The target is the UPF0225 protein DVK44_30620 from Actinomycetes, a member of a protein family whose function is still uncharacterized. The binder is a 90-residue minibinder, a small protein built mostly of helices. What follows is a series of rounds, each testing one mutation on the best design so far, called the template. The structures are all models, and whether a mutation helps, hurts or does nothing for binding is likewise a computed judgment, not a laboratory measurement.

Target sequence: MARRTSRTARTRTSARSAPGTAALTPTPPTAPAGPCPCGRGEPYGACCGRFHTGAAAAPTPELLMRSRYSAFALLDAPYLLRTWAPATRPARLDLDPGTRWTGLEILETTGGSAFHPAGTVTFRARFREGGRDGELLERSRFERYGGAWVYVDGTFPE

Starting binder sequence: MSSEEIRREFDELIDELEKLVKPKDKRAKEILEFLRSISDERIIRKLLAAVKEPNYEEEIRKVLRKYEIKGIVSEEDLDAFLELVRKLRR

Backbone model:
């Protein structure tokens, strides 16, 4: 798996591409060596891709939120639904391929440690749709379900 | 109006809309179920205000925009909801 380890924008940290980049369902995947959509500066396969493939569960609400943001960007509705609390999970999730997610900023986190039953993440996600920029500002609630973190719902932060 | 009064008024709106749903209209049932589940009081207040406006369709679409961007509410879901509101306002 290629890693993006350089801090200069000019160099590509070379590694042989993993052959499974097209296996991410149901969307065209970001290559494992390509940048993770969540913006942490790590390759996708070493970042959110770990959670999307099921190799690991996200250990915190923040990492879950980042992985869900990446899933929106990659049109991975199955991942979004399986990381959604059953009580609040929508009947359908219709992701628009015409929405391009362009950035994520984590603003605040509360709770969510190994000792907390719940946590929140406040974030700003930027997008472009129809040639126009937009943003989503949300305080997302997370709770444990079967030992794993799941998304519950969100509100507008103050 | 208190938070309890706002929730009660919103639930009453949903109840009235449910009376207009055709028995086999799964989409209408599902959008109303979603709307009833909304806990964000700010959204509920805006929806209640929007339903009362002469340009209610535009106002409702603005309020529900965040859910549309997240794929939770589709264009077809919005159309189904707006048809119910249109019937209610007759």
């Amino acid at each position: 798996m290629a890693r993006r380890t350089s801090r200069t924008a000019r160099t590509r940290t070379s590694a042989r591409s993993a052959p499974g980049t097209a296996a991410l369902t149901p969307t065209p995947p970001t290559a494992p060596a390509g940048p993770c959509p969540c913006g942490r500066g790590e390759p996708y396969g070493a970042c959110c891709g770990r959670f999307h493939t099921g190799a690991a569960a996200a250990p915190t609400p923040e990492l879950l939120m980042r992985s869900r943001y990446s899933a929106f960007a990659l049109l991975d509705a199955p991942y979004l639904l399986r990381t959604w609390a059953p009580a609040t999970r929508p009947a359908r999730l219709d992701l628009d391929p015409g929405t391009r997610w362009t950035g994520l900023e984590i603003l605040e986190t509360t709770g969510g440690s190994a000792f907390h039953p719940a946590g929140t993440v406040t974030f700003r996600a930027r997008f472009r749709e129809g040639g126009r920029d937009g943003e989503l500002l949300e305080r997302s609630r997370f709770e444990r379900y079967g030992g794993a973190w799941v998304y519950v719902d969100g509100t507008f932060p103050e | 109006m208190s938070s309890e009064e706002i929730r009660r008024e919103f639930d009453e709106l949903i109840d009235e809309l449910e009376k207009l749903v055709k028995p086999k209209d799964k989409r209408a049932k599902e959008i109303l179920e979603f709307l009833r589940s909304i806990s964000d009081e700010r959204i509920i207040r805006k929806l209640l205000a929007a339903v009362k406006e002469p340009n209610y369709e535009e106002e409702i679409r603005k309020v529900l925009r965040k859910y549309e961007i997240k794929g939770i509410v589709s264009e077809e879901d919005l159309d189904a909801f707006l048809e119910l509101v249109r019937k209610l306002r007759r």

The site on the target combines a greasy, aromatic surface with a good deal of charge. Its strands offer W101, F127 and L136 alongside the acids E129, E135, E138 and D153, with Y151 and T155 nearby. F72 comes from a helix. Loops complete the site: one carries W84, another carries R92 and D94, and a third carries F156, P157 and E158.

The starting binder meets this surface mainly through its fourth helix and the loop that follows. There, I69 sits on W101 and F127, K66 lies against L136 and F156, and K70 reaches F72, L136, E138 and Y151. R65 pairs with E129. In the next loop, G71 makes a backbone-to-backbone hydrogen bond with D94. At the edge, E30 on helix 2 and D77 on helix 5 both form salt bridges with the target's R92.

### Round 1: I69H

I69 is on helix 4 of the binder, where its aliphatic side chain packs against the target's W101 and F127. The mutation puts a histidine there, swapping a greasy side chain for a more polar ring.

Scoring of I69H against the target places it far below the template in predicted binding, so the starting design stays. The model finds no placement it can trust, which leaves no new contacts to read. A likely reason is that histidine cannot replace isoleucine's aliphatic contact with the two aromatics.

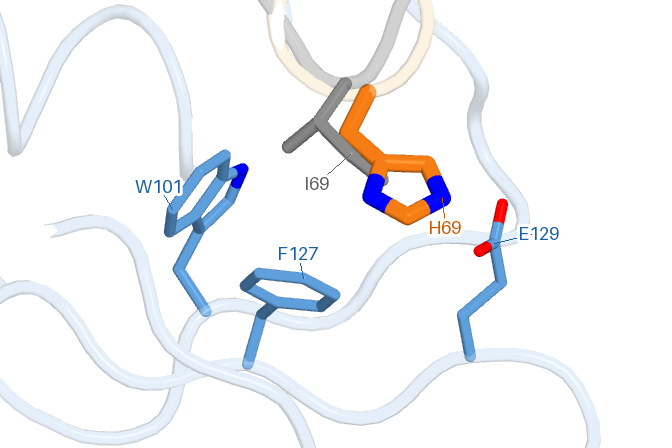
Close-up of I69H laid onto the starting design's pose, with the old side chain in gray, the new one in orange and the target's W101, F127 and E129 in blue. These views use one predicted model apiece and draw its polar contacts as dashes; the discussion ignores those that don't recur across predictions.

### Round 2: D77Q

D77 sits on helix 5. It forms a salt bridge with the target's R92, though it also lies close to D94, another acid. Glutamine is polar but carries no charge.

Once D77Q is introduced, the predicted interaction between binder and target weakens dramatically, and the template is unchanged. Again the model cannot place the complex with confidence. The loss of the negative charge that pairs with R92 is the most direct explanation, although without a reliable pose it remains an inference.

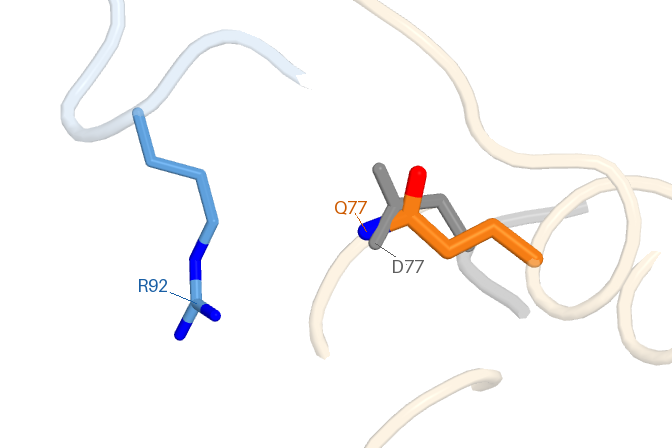
Close-up of D77Q beside the target's R92.

### Round 3: E68R

E68 is on helix 4 and makes no steady contact with the target. The mutation reverses its charge, from negative to positive, on a helix that faces several target acids.

The predicted effect of E68R is favorable for binding, and it becomes the new template. In the model, R68 forms a salt bridge with the target's E129. The binder also shifts in its pose, and E76 ends up near D94, a pairing of like charges. Opposite charges attracting at E129 probably help, but the shift means that this contact may not be the whole story.

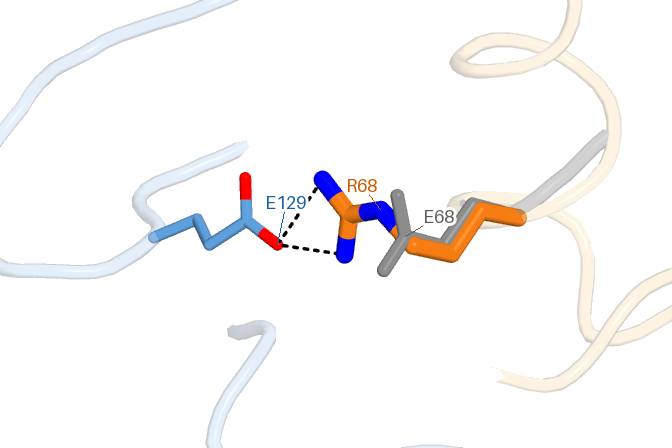
Close-up of E68R, showing the new arginine and the target's E129.

### Round 4: K66W

K66, one helix turn from K70, packs against the target's L136 and F156. Tryptophan replaces its flexible, charged chain with a broad aromatic one.

Here K66W raises predicted binding, and it is carried forward together with E68R. W66 keeps the contacts with L136 and F156 and adds F127 and E135. Meanwhile, R65 loses its salt bridge with E129. The larger aromatic surface suits this greasy patch, which plausibly outweighs the lost charge pair.

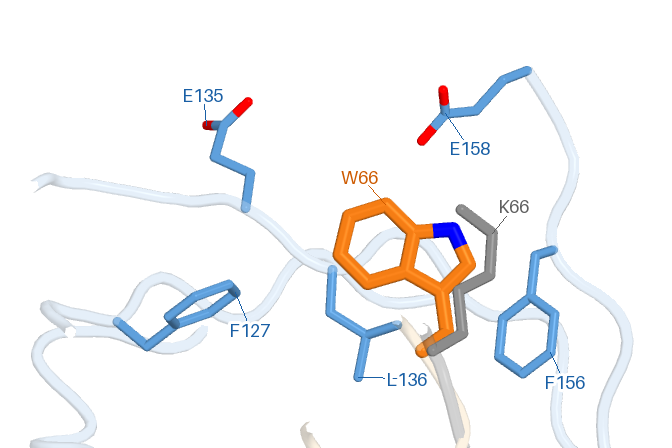
Close-up of K66W among the target's F127, E135, L136, F156 and E158.

### Round 5: K70V

K70 lies near the end of helix 4 and does several jobs. It packs on F72 and L136, forms a salt bridge with E138 and hydrogen-bonds to Y151. Valine is shorter and uncharged.

Scoring of K70V against the target places it far below the template in predicted binding, so it is set aside. V70 touches only F72. The pose moves as well: R68 now pairs with D96, I69 gains a contact with E129, and D40 no longer packs on T155. The missing positive charge opposite E138 is a likely part of the cost.

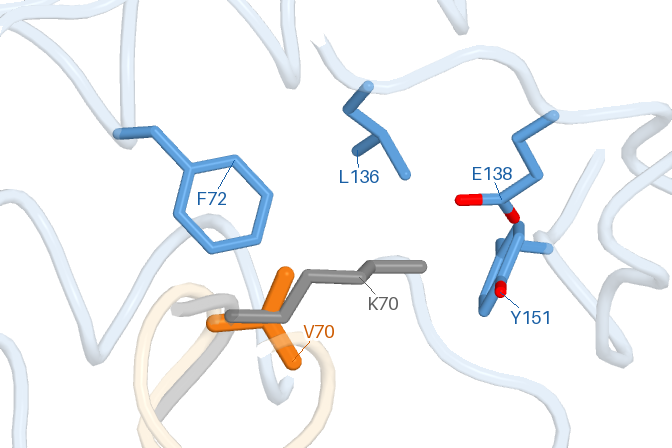
Close-up of K70V with the target's F72, L136, E138 and Y151.

### Round 6: R27Q

R27, on helix 2, sits close to the target's R92, so two positive charges face each other. Glutamine removes the binder's half of that clash.

Once R27Q is introduced, the predicted interaction persists essentially unaltered, and the template stays. Q27 has only a marginal contact with R92, and the salt bridge between R68 and E129 disappears from the model. The mild repulsion at R27 seems to have cost little in the first place.

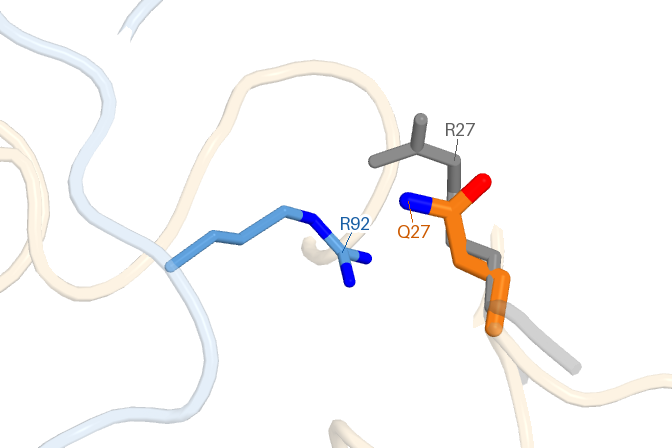
Close-up of R27Q next to the target's R92.

### Round 7: K70Y

This round returns to K70, which still packs on F72 and L136 while pairing with E138 and hydrogen-bonding to Y151. Tyrosine offers a large ring and a hydroxyl group in place of the charge.

The predicted effect of K70Y is unfavorable for binding, and the template holds. Yet Y70 touches more of the target: F72, W101, L136, E138 and F156, with a hydrogen bond to E138. S39 also gains a hydrogen bond to D153, while W66 loses its contact with E135. The extra packing apparently does not make up for lysine's positive charge beside an acid.

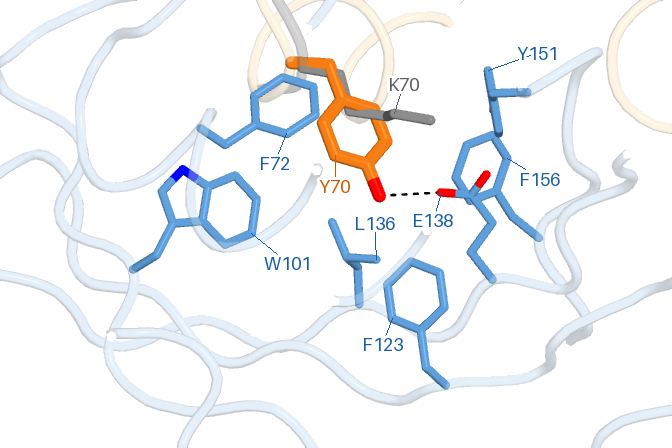
Close-up of K70Y surrounded by the target's F72, W101, F123, L136, E138, Y151 and F156.

### Round 8: I69V

I69 packs on W101 and F127. Valine is also aliphatic, but one carbon smaller.

Here I69V lowers predicted binding, so isoleucine remains in the template. V69 still touches both aromatics, but the pose shifts. R42 loses its hydrogen bond to the backbone of F156, and W66 loses its contact with E135. The smaller side chain probably fills the space less well.

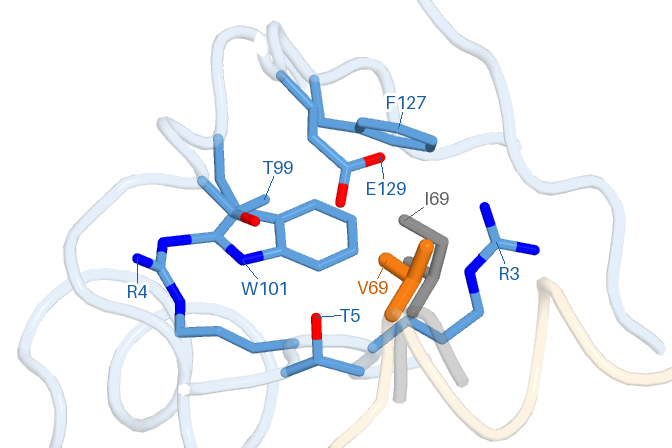
Close-up of I69V with the target's R3, R4, T5, T99, W101, F127 and E129.

### Round 9: D40K

D40 lies in a loop before helix 3 and packs on the target's T155. The mutation replaces a short acid with a long, positively charged side chain.

Scoring of D40K against the target places it below the template in predicted binding, and the mutation is not kept. K40 forms a salt bridge with D153 but also comes close to R141, another positive charge, and its contact with T155 is gone. Repulsion from R141 may offset what the new salt bridge offers.

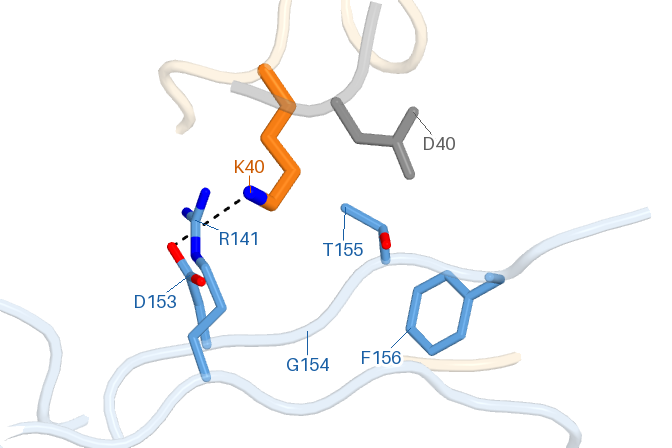
Close-up of D40K with the target's R141, D153, G154, T155 and F156.

### Round 10: R65F

R65 is on helix 4. It paired with E129 in the starting design but makes no steady contact in the current template. Phenylalanine removes its charge and adds an aromatic ring.

Once R65F is introduced, the predicted interaction weakens, and the template is unchanged. F65 does pack on F127, but D40 loses its contact with T155. The contacts offer no clear reason why a gain on one side and a loss on the other should come out negative.

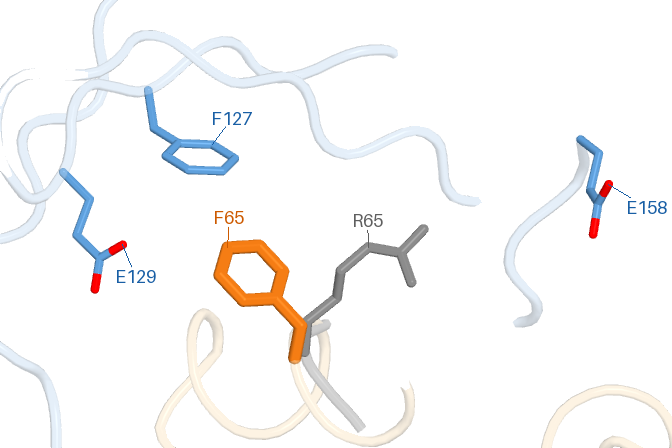
Close-up of R65F near the target's F127, E129 and E158.

### Round 11: K70P

K70 is tested once more, with all the same contacts at stake: F72, L136, E138 and Y151. Proline has no charge, and it constrains the backbone in a way that often disrupts helices.

The predicted effect of K70P is strongly unfavorable for binding, and lysine stays. The model settles on no dependable pose, so no new contacts can be described. Proline cannot supply lysine's charge, and it may disturb the end of the helix too.

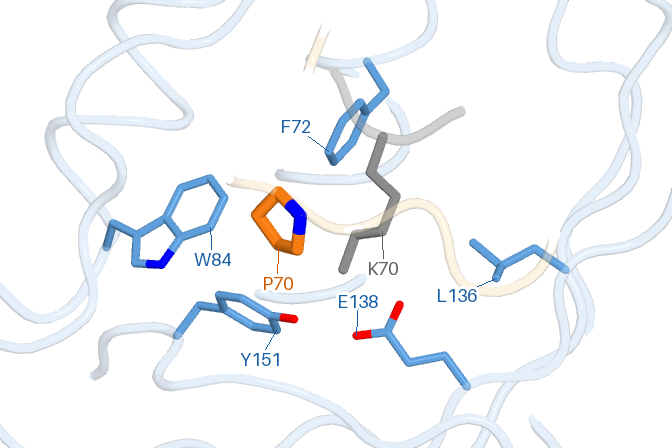
Close-up of K70P laid onto the template's pose, with the target's F72, W84, L136, E138 and Y151.

### Round 12: G71N

G71 follows helix 4, in the loop that runs along the target's D94. Its backbone hydrogen-bonds to the backbone of D94. Asparagine adds a polar side chain where there was none.

Here G71N lowers predicted binding by a wide margin, and glycine is retained. N71 packs on D94 and L95, and its side chain hydrogen-bonds to the backbone of D96. In exchange, the backbone bond with D94 is lost, as are R68's salt bridge with E129, K70's contact with F72 and S74's contact with D94. The added side chain probably prevents the loop from sitting as it did.

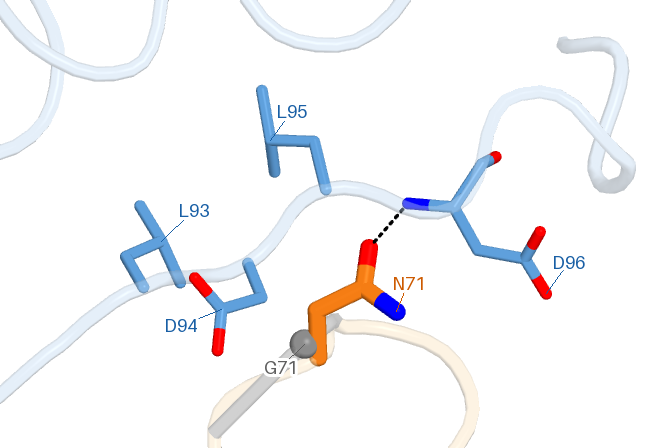
Close-up of G71N against the target's L93, D94, L95 and D96.

### Round 13: E30L

E30, on helix 2, forms a salt bridge with the target's R92. Leucine is similar in size but greasy and uncharged.

Scoring of E30L against the target places it about level with the template in predicted binding, so nothing changes. L30 makes no steady contact with the target. D77 also pairs with R92, which may be why losing E30's charge costs so little.

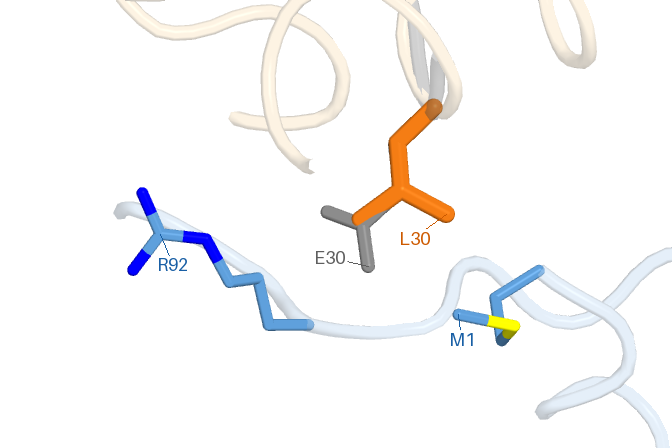
Close-up of E30L with the target's M1 and R92.

### Round 14: I69R

At I69, still packed on W101 and F127, the mutation now brings in arginine, which is long and positively charged.

Once I69R is introduced, the predicted interaction holds at about the same strength, and the template stays. R69 continues to pack on W101 and F127, hydrogen-bonds to T99 and forms a salt bridge with E129. K70 gains packing on E138, while R68 gives up its own salt bridge with E129. Arginine's long chain can cover the aromatics while its charge meets the acid, a plausible reason that it holds up here.

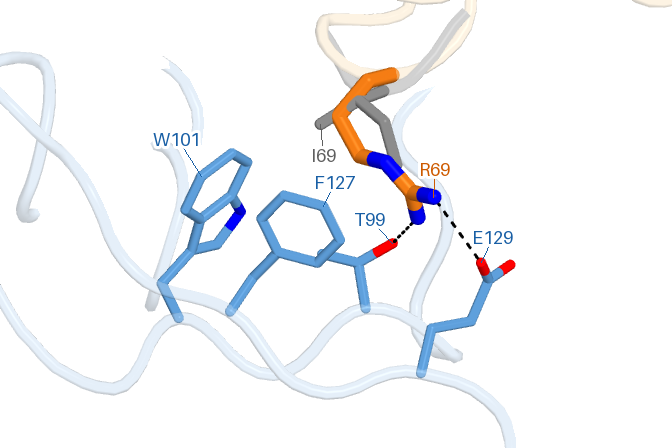
Close-up of I69R with the target's T99, W101, F127 and E129.

### Round 15: R68A

R68 is the arginine introduced in round 3, and it forms a salt bridge with E129. Alanine cuts the side chain back to almost nothing.

The predicted effect of R68A is roughly neutral for binding, and the template keeps its arginine. A68 makes no steady contact. In this template the salt bridge therefore seems to add little. Part of the earlier gain may have come from removing E68's negative charge near the target's acids.

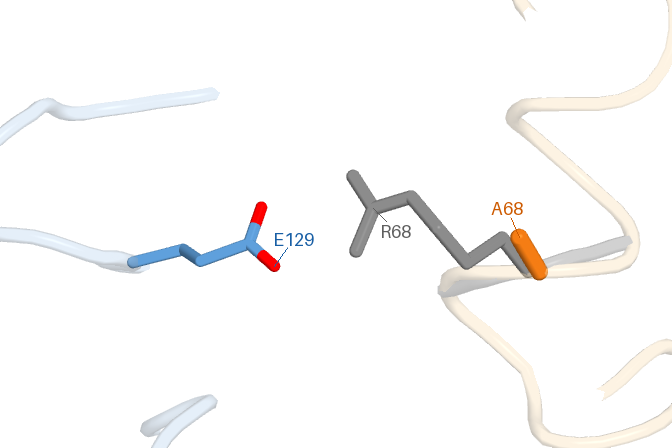
Close-up of R68A beside the target's E129.

### Round 16: V63A

V63 sits on helix 4 but has no steady contact with the target. Alanine is a smaller residue that also suits helices.

Here V63A raises predicted binding, and it joins the template. A63 does not touch the target either, and R68's salt bridge with E129 drops out of the model. The contacts do not explain this improvement.

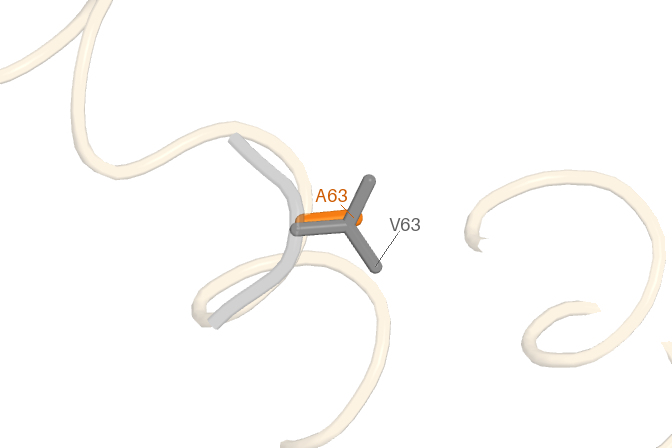
Close-up of V63A, where no target residue is close enough to be drawn.

### The final design

The best design overall carries three mutations, E68R, K66W and V63A, and is predicted to bind far better than the starting one.

Final binder sequence: MSSEEIRREFDELIDELEKLVKPKDKRAKEILEFLRSISDERIIRKLLAAVKEPNYEEEIRKALRWYRIKGIVSEEDLDAFLELVRKLRR

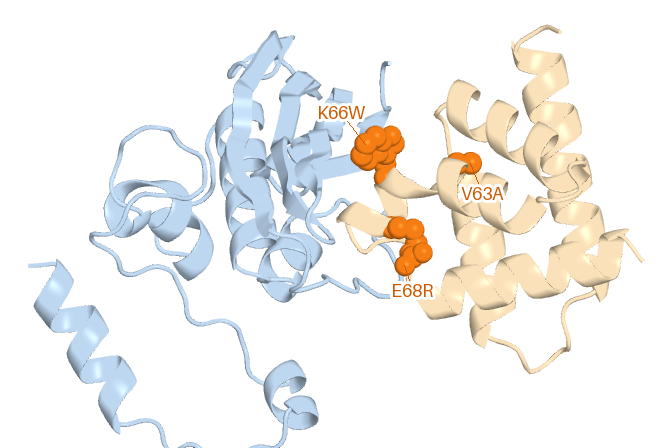
The whole final complex, with the target in pale blue, the binder in pale orange and the side chains that differ from the start as orange spheres.

### What this target wants from a binder

The predictions favor a binder whose fourth helix covers the greasy strand surface while keeping positive charge near its acids. Position 66 suits a broad aromatic: tryptophan reaches F127, L136 and F156 together. Position 69 needs a side chain that covers W101 and F127. Isoleucine does this well and arginine about equally, whereas valine is weaker and histidine much worse.

Position 70 calls for lysine, which combines packing with a positive charge for E138. Valine, tyrosine and proline all fall short, even though tyrosine makes more contacts. Position 71 is best left as glycine, whose backbone meets D94. At position 77, the aspartate facing R92 looks important, while E30, facing the same arginine, appears dispensable.

Elsewhere the lessons are softer. At position 68, arginine beats glutamate, but alanine does about as well as arginine, so avoiding an acid may matter more than gaining a salt bridge. D40 is preferred over lysine, and R65 over phenylalanine. Alanine at position 63 helps for reasons the contacts do not show. More contacts do not guarantee a better prediction: it also matters which contacts are given up to make them.